A tyrosine projects from a strand of the sporulation protein YqfC from Oscillospiraceae, the target here, with a lysine and several acidic residues sharing the same site. The binder is an antibody Fv. All structures and binding outcomes below come from evaluating computer-modelled interfaces, and none has been measured.

Target sequence, possibly one domain of the protein: MNRRRPAGKKAEKKPFRLLVDTQKLAQSAHLTDSRIEILGNTEAVVEGCKGVLEYDENVIVLNLGKMSVKFEGEDLSLKCMNDSDAVVEGVFVSIEYLR

Starting Fv: VH: EVKLEESGGGLVQPGGSMKLSCAASGFDFNALPFDWVRQSPEKGLEWVAEIRGKSSSYAIHYAESVKGRFTVSRDDSKSSVYLQMNSLRAEDTGIYYCSGLNFDYWGQGTLVTVSA VL: QVVLTQSPGIMSASPGEKVTITCSASSSDGYMYWFQQKPGTSPKLWIYSTSNLMSGVPARFRGSGSGTSYSLTISRMEAEDAATYYCQQKYDNYYTFGGGTKLEIK

The predicted pose of the binder on its target:
Amino acid sequence: MNRRRPAGKKAEKKPFRLLVDTQKLAQSAHLTDSRIEILGNTEAVVEGCKGVLEYDENVIVLNLGKMSVKFEGEDLSLKCMNDSDAVVEGVFVSIEYLR
Amino acid sequence: EVKLEESGGGLVQPGGSMKLSCAASGFDFNALPFDWVRQSPEKGLEWVAEIRGKSSSYAIHYAESVKGRFTVSRDDSKSSVYLQMNSLRAEDTGIYYCSGLNFDYWGQGTLVTVSA
Amino acid sequence: QVVLTQSPGIMSASPGEKVTITCSASSSDGYMYWFQQKPGTSPKLWIYSTSNLMSGVPARFRGSGSGTSYSLTISRMEAEDAATYYCQQKYDNYYTFGGGTKLEIK
């Protein structure tokens, strides 16, 4: 099994690179109302989400207001969203904080 | 409040044409894919078409049953998605739903009846 | 092309009974999605990625399975659970729904 990844496939074992700036997110919380909670490399809860800038199975970019967060990986999808929260699922390769 | 609202359904004769609209509000869906799903008593839920967002170059996919007859499109400036249906057949009768965000949001549906 | 076969097509359950609805996929190994629909309303995504409950779905619901065999289970039937349930899979760039299971309360 290699690069063909229909939605619904179980995650393959891949090198994991987690890029999370918790200091920057904490500082932004006193300036904005955003927060990211990450469970392993397969699930993230993003609070303070203002919208979706990019969306496909390999890349999701969420607008947090003054900043954005980029998820890269495989089988990525948004599973739950309300006015301010989003749940990202998949196999994360990187999570990047963007200006 | 997130809302999807379909319109444009009605009665049409076989071989006729009809255009459905779906207006999105309450959230910026411009990056997101949109799907059309129809429902009939005979077939239940049946996926019809998907149009993806700008970052996916607005890629479009159709169910085999409608390929060549239906055209999906979107206008991000109006937060709207459209389904142009041509060469309609009786089996196209059903309630047509617009769906967004991995089928998490659904409109109320609009009824399309194809009958002589 | 994936074909999803749901079983049973219709069933009844008394309050408190365990309910199991099955969905067989014609191709192997993927994630299954489940939708609940009540008369006169739009479908609601109920279970995603085989086993994860959508927000607001009661804990009595469970999704499970792998390969070609998947199920939705209700540990104790409640009157509000009466609905039609559809399974769904994405394969490549196409989506397929099962034929549905109508669950009625006795």

Numbering runs sequentially along each chain. Binder residues are marked VH or VL, and unmarked residues belong to the target. Each round alters the template, meaning the best design so far, and is compared with it.

## Round 1: VL D92V

VL D92, in CDR-L3, forms a salt bridge with target R4. Does valine here raise, lower or preserve predicted binding?

Result: It is predicted to lower it. The variant cannot be placed on the target with confidence. Valine has no charge to offer the arginine, which probably accounts for the loss.

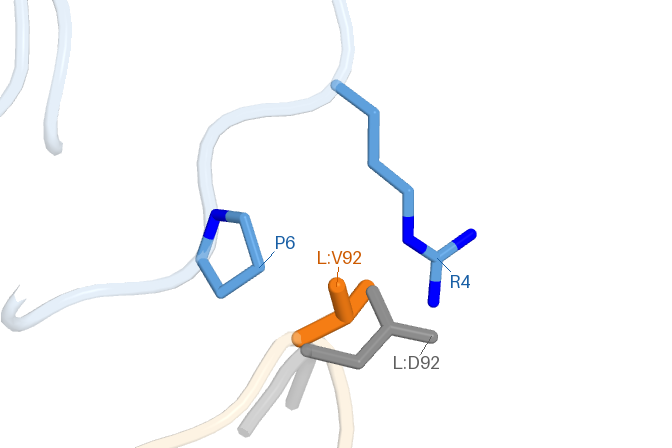
VL D92V is overlaid on the template's pose near target R4 and P6, with the old side chain gray, the new one orange and target residues blue. Here and below, any dashes link polar atoms that lie close in one sampled model; only those that persist from model to model count as bonds in the text.

## Round 2: VH R52H/VL K90H

VH R52 in CDR-H2 and VL K90 in CDR-L3 both form salt bridges with target E57, and the lysine also rests against A7. Is the double histidine variant predicted to outperform the template?

Result: No, it underperforms, and its pose is uncertain. Histidine is shorter and mostly neutral, so both bridges are probably weakened, though neither substitution can be blamed individually.

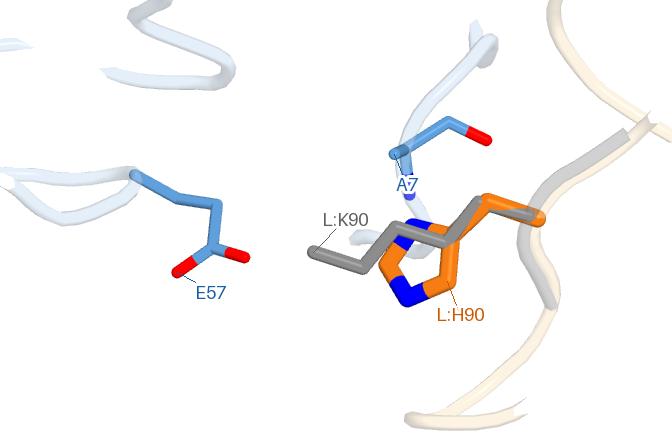
VL K90H is overlaid on the template's pose beside target A7 and E57.

## Round 3: VH R52D

This time only VH R52, with its bridge to E57, changes. Would you expect aspartate to improve, impair or maintain binding?

Result: It likely impairs binding. No reliable pose emerges. A negative charge facing target D56 and E57 plausibly replaces attraction with repulsion.

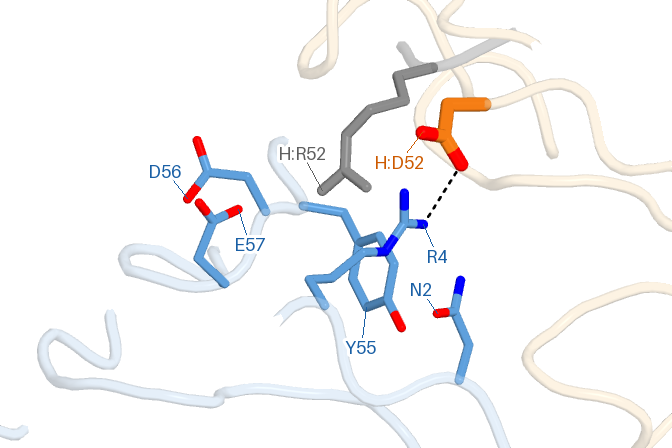
VH R52D is shown with target N2, R4, Y55, D56 and E57.

## Round 4: VH N102E

VH N102, in CDR-H3, hydrogen-bonds to target Y55 and the backbone of L78. Does glutamate raise, lower or preserve predicted binding?

Result: It raises predicted binding greatly, and this variant becomes the template. VH E102 keeps the bond to Y55 and makes a backbone hydrogen bond with K79. The pose shifts, bringing VH D104 into packing and a salt bridge with K79, while VL Y33 now packs against that lysine too. The gain probably reflects this wider rearrangement around K79.

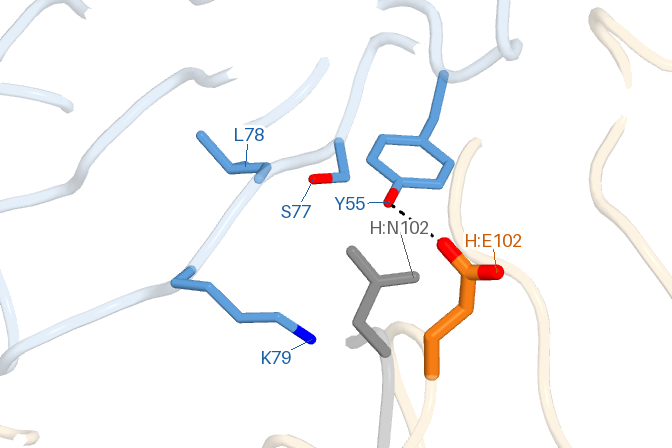
VH N102E is shown with target Y55, S77, L78 and K79.

## Round 5: VH P33L/R52F

VH P33, in CDR-H1, lies against target Y55, which VH R52 only grazes in the new pose. Is VH P33L/R52F predicted to outperform the template?

Result: No, it falls far short, with no dependable pose. Two bulky hydrophobic groups may crowd the tyrosine, although this round cannot separate their effects.

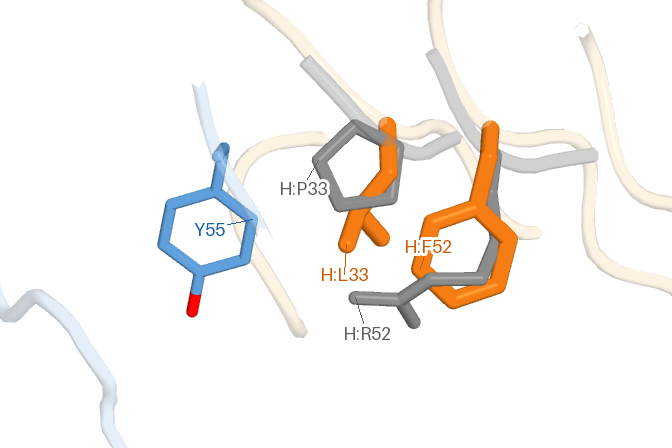
VH P33L/R52F is overlaid on the template's pose around target Y55.

## Round 6: VL Y33G/Y91F

VL Y33, in CDR-L1, packs against target K79, and VL Y91, in CDR-L3, just brushes A7. Would you expect VL Y33G/Y91F to improve, impair or maintain binding?

Result: It likely impairs binding severely. Neither new residue holds a steady target contact, the pose moves, and VL Y48 leaves M81. Removing the side chain beside K79 is a plausible cause, but the lost VL Y91 hydroxyl may contribute.

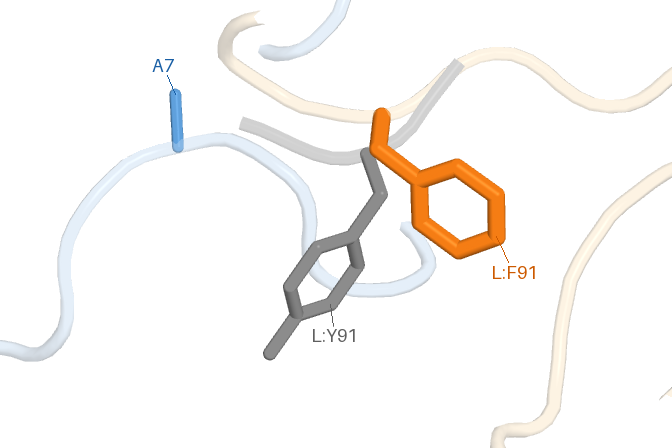
VL Y91F is shown near target A7.

## Round 7: VL Y48K

The framework residue VL Y48 lies across target K79, M81 and E89. Does lysine raise, lower or preserve predicted binding?

Result: It lowers predicted binding sharply, leaving the pose unresolved. Lysine could in principle pair with E89, but it lacks the ring's broad packing surface and may repel K79.

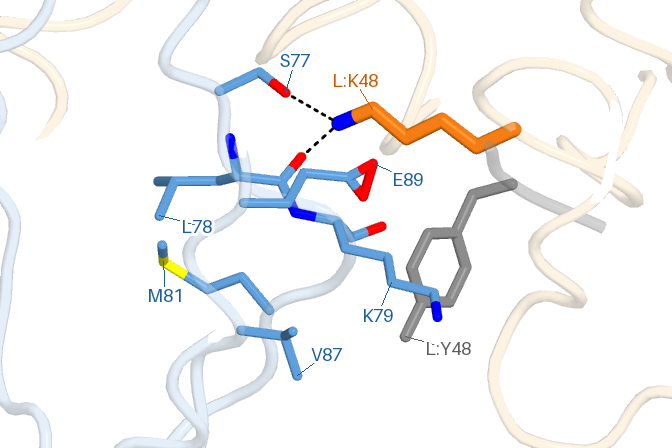
VL Y48K is shown with target K79, M81, V87 and E89.

## Round 8: VH L101W

VH L101, in CDR-H3, nestles against target Y55 and L78. Is the tryptophan variant predicted to outperform the template?

Result: No, it underperforms badly and finds no convincing placement. Both residues are hydrophobic, so size is the likely problem: the indole may not fit where leucine does.

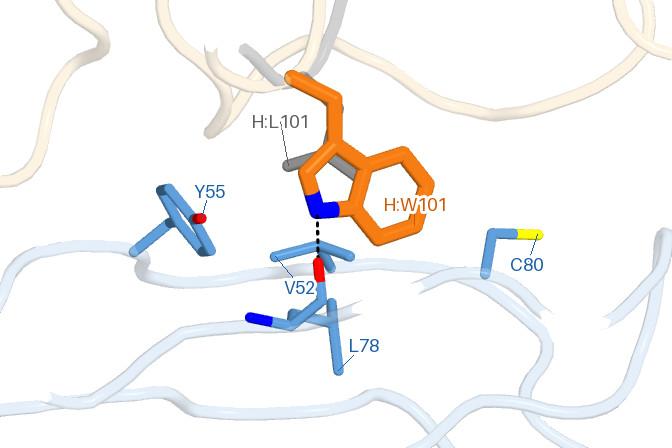
VH L101W is shown with target V52, Y55, L78 and C80.

## Round 9: VH D104R

VH D104, in CDR-H3, packs and forms a salt bridge with target K79, and hydrogen-bonds to the C80 backbone. Would you expect arginine to improve, impair or maintain binding?

Result: It likely impairs binding severely. The arginine bonds to the L78 backbone instead, and the pose shifts. VL Y33 and VL L45 lose K79, while VL Y48 loses M81. A positive charge beside the lysine seems to unsettle the surrounding packing.

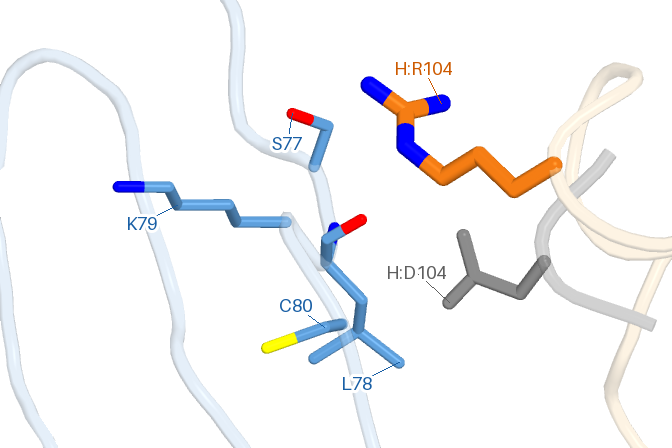
VH D104R is shown with target S77, L78, K79 and C80.

## Round 10: VL Y48R/S55W

VL Y48 covers target K79, M81 and E89, and VL S55, in CDR-L2, touches M81. Does VL Y48R/S55W raise, lower or preserve predicted binding?

Result: It is predicted to lower it, despite new contacts. The arginine forms salt bridges with E43 and E89 and packs against K79, V87 and E89, while the tryptophan stays on M81. VL N52 gains a hydrogen bond to E43, and VH D104 packs against C80. However, K79 loses its bridge to VH D104 and its packing with VL Y33, which may outweigh these gains.

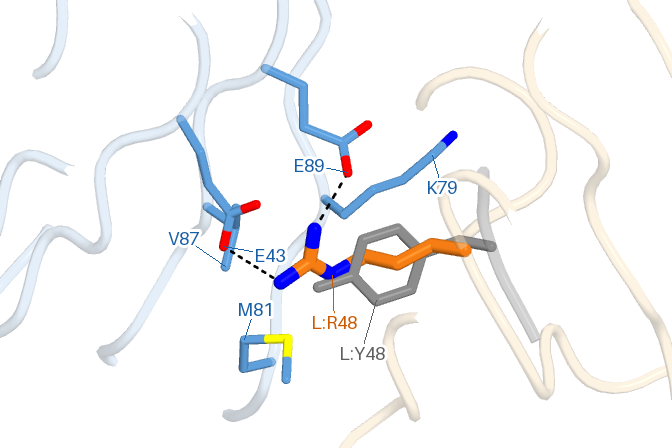
VL Y48R is shown with target E43, K79, M81, V87 and E89.

## Round 11: VL Y33D/S49N

VL Y33 rests on target K79, and VL S49, in CDR-L2, hydrogen-bonds to E89. Is VL Y33D/S49N predicted to outperform the template?

Result: No, it does far worse, and no trustworthy pose is found. Aspartate complements lysine in charge but may be too short here, or asparagine may fit poorly against E89.

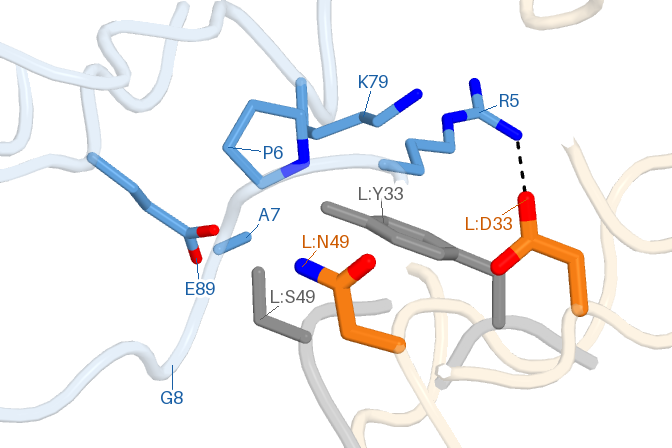
VL Y33D/S49N is shown with target K79, E89 and the stretch from R5 to G8.

## Round 12: VL K90S

VL K90 has no stable target contact in the current template. Would you expect serine to improve, impair or maintain binding?

Result: It likely impairs binding. The serine picks up packing against target R3, so the contacts do not explain the decline.

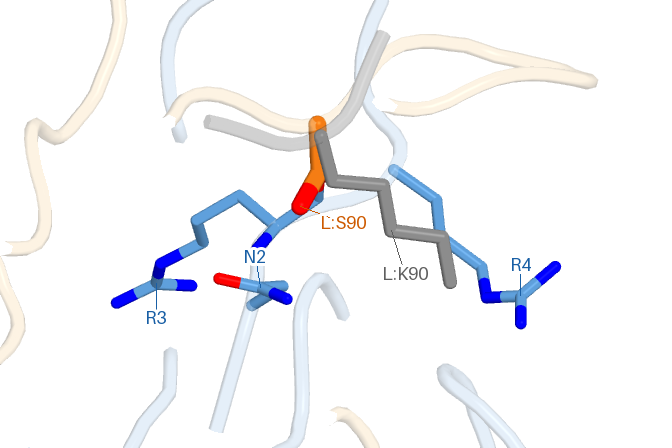
VL K90S is shown with target N2, R3 and R4.

## Round 13: VH S56N

VH S56, in CDR-H2, hydrogen-bonds to target D56 and the backbone of Y55. Does asparagine raise, lower or preserve predicted binding?

Result: It lowers predicted binding. Asparagine only skims those residues, and VL Y33 loses its packing on K79. The small hydroxyl apparently meets a geometry that the longer amide cannot.

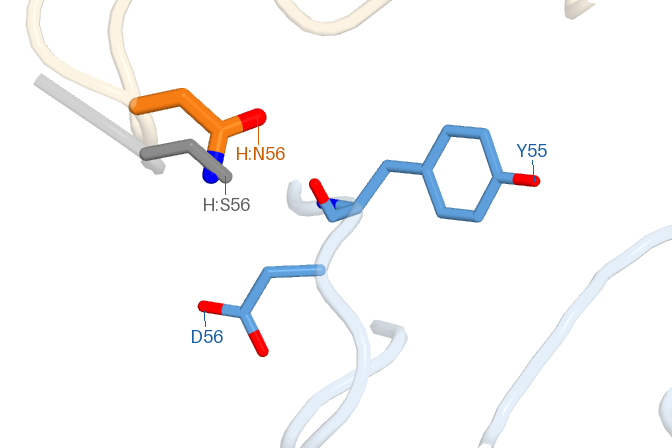
VH S56N is shown with target Y55 and D56.

## Round 14: VL Y33Q/N52G

VL Y33 packs against target K79, and VL N52, in CDR-L2, hydrogen-bonds to E89. Is VL Y33Q/N52G predicted to outperform the template?

Result: Yes, it outperforms, and both substitutions are carried forward. The glutamine hydrogen-bonds to K79, while the glycine makes no lasting contact. The pose shifts, and VL S55 gains a hydrogen bond to the M81 backbone. Glutamine may offer reach that glycine and aspartate lack at VL position 33, but all were tested with a second substitution, so the credit stays with the pair.

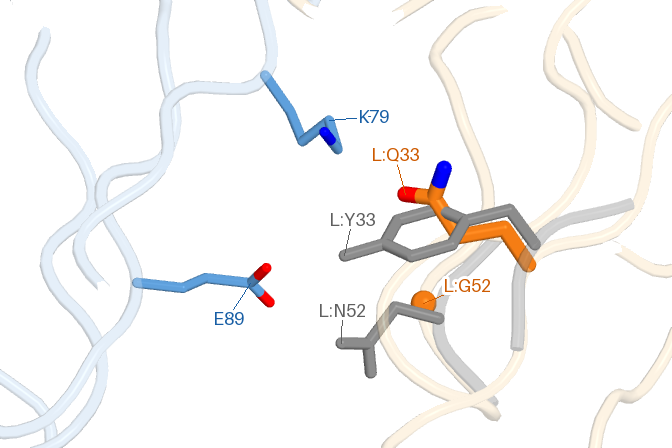
VL Y33Q/N52G is shown with target K79 and E89.

## Round 15: VH P33L

VH P33 still sits against target Y55, and now it changes alone. Would you expect leucine to improve, impair or maintain binding?

Result: It likely impairs binding severely, and the complex cannot be modelled confidently. This substitution could therefore have been enough to cause the drop in round 5. Proline's compact ring, or its restraint on the loop, probably suits the tyrosine.

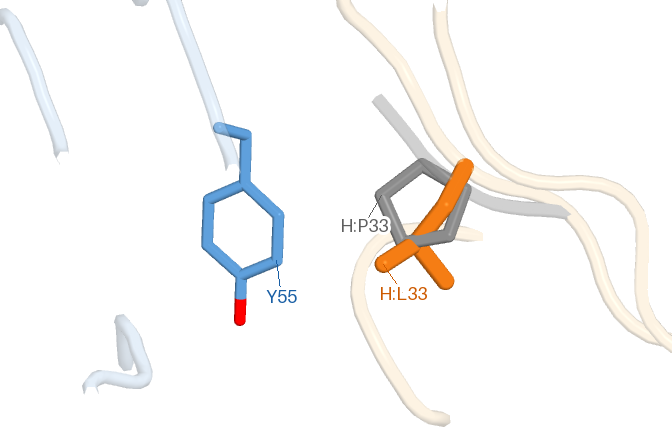
VH P33L is overlaid on the template's pose beside target Y55.

## Round 16: VH A31V

VH A31, in CDR-H1, contacts target V52, L53 and E54. Does valine raise, lower or preserve predicted binding?

Result: It raises predicted binding and joins the template. Valine touches the same residues, probably filling the space more fully. VH D28 now packs against G51 and V52 and hydrogen-bonds to the V52 backbone, while VH F27 leaves G51 and VL Y48 leaves E89.

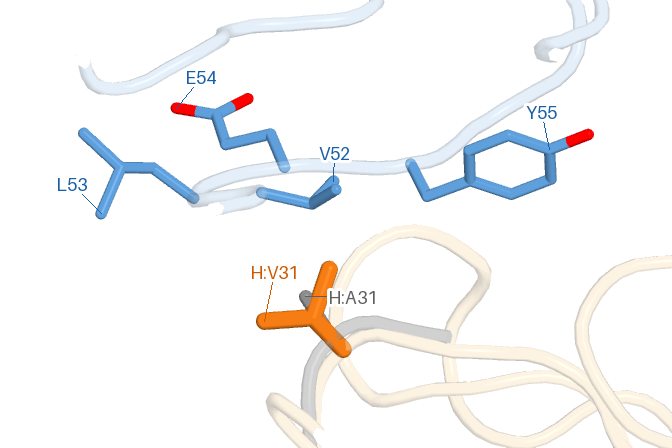
VH A31V is shown with target V52, L53, E54 and Y55.

## Round 17: VH F103L

VH F103, in CDR-H3, makes no persistent target contact. Is the leucine variant predicted to outperform the template?

Result: No, they perform alike, and the template is kept. Leucine also stays clear of the target. VH S55 and VH E102 gain packing on Y55, and VL Y48 regains E89, but K79 loses its contacts with VH D104 and its hydrogen bond to VL Q33. These changes may roughly cancel.

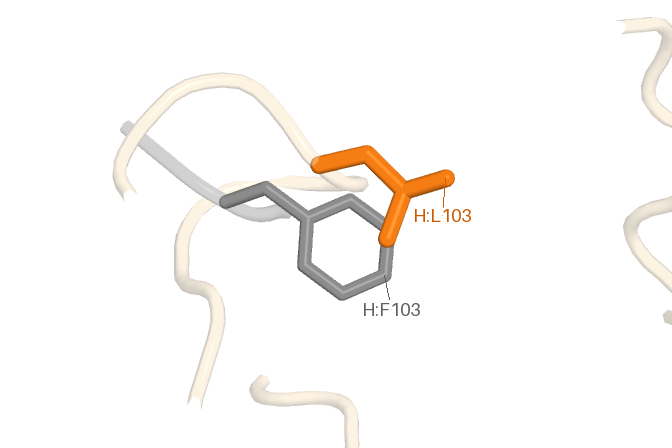
VH F103L is shown with no target residue close enough to draw.

## What the target wants

The best design carries VH A31V/N102E and VL Y33Q/N52G. Its modelled interface is confident, and it is predicted to bind far better than the starting Fv.

Final Fv: VH: EVKLEESGGGLVQPGGSMKLSCAASGFDFNVLPFDWVRQSPEKGLEWVAEIRGKSSSYAIHYAESVKGRFTVSRDDSKSSVYLQMNSLRAEDTGIYYCSGLEFDYWGQGTLVTVSA VL: QVVLTQSPGIMSASPGEKVTITCSASSSDGYMQWFQQKPGTSPKLWIYSTSGLMSGVPARFRGSGSGTSYSLTISRMEAEDAATYYCQQKYDNYYTFGGGTKLEIK

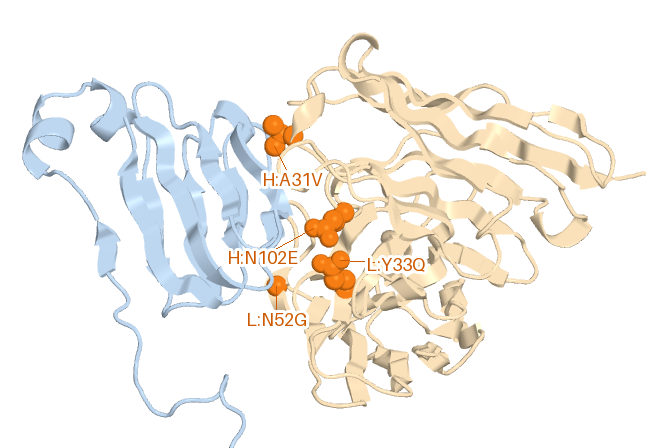
The final complex is shown with the target pale blue, the binder pale orange and side chains that differ from the start as orange spheres.

Around target Y55, the predictions favor a close fit: proline at VH 33, leucine at VH 101 and a hydrogen-bonding glutamate at VH 102. Along the neighboring stretch, they favor valine at VH 31 against V52 to E54, and serine at VH 56 for D56.

Around target K79, they favor aspartate at VH 104 and glutamine at VL 33, the latter tested only with glycine at VL 52. The aromatic ring of VL Y48 covers K79, M81 and V87, while VL S49 bonds to E89 and VL S55 to the M81 backbone.

The predictions argue against extra bulk at VH 33 or VH 101, and against new positive charge beside K79, even when it adds salt bridges elsewhere. They also favor keeping the charged VH R52, VL K90 and VL D92, although none is among the final design's steady contacts.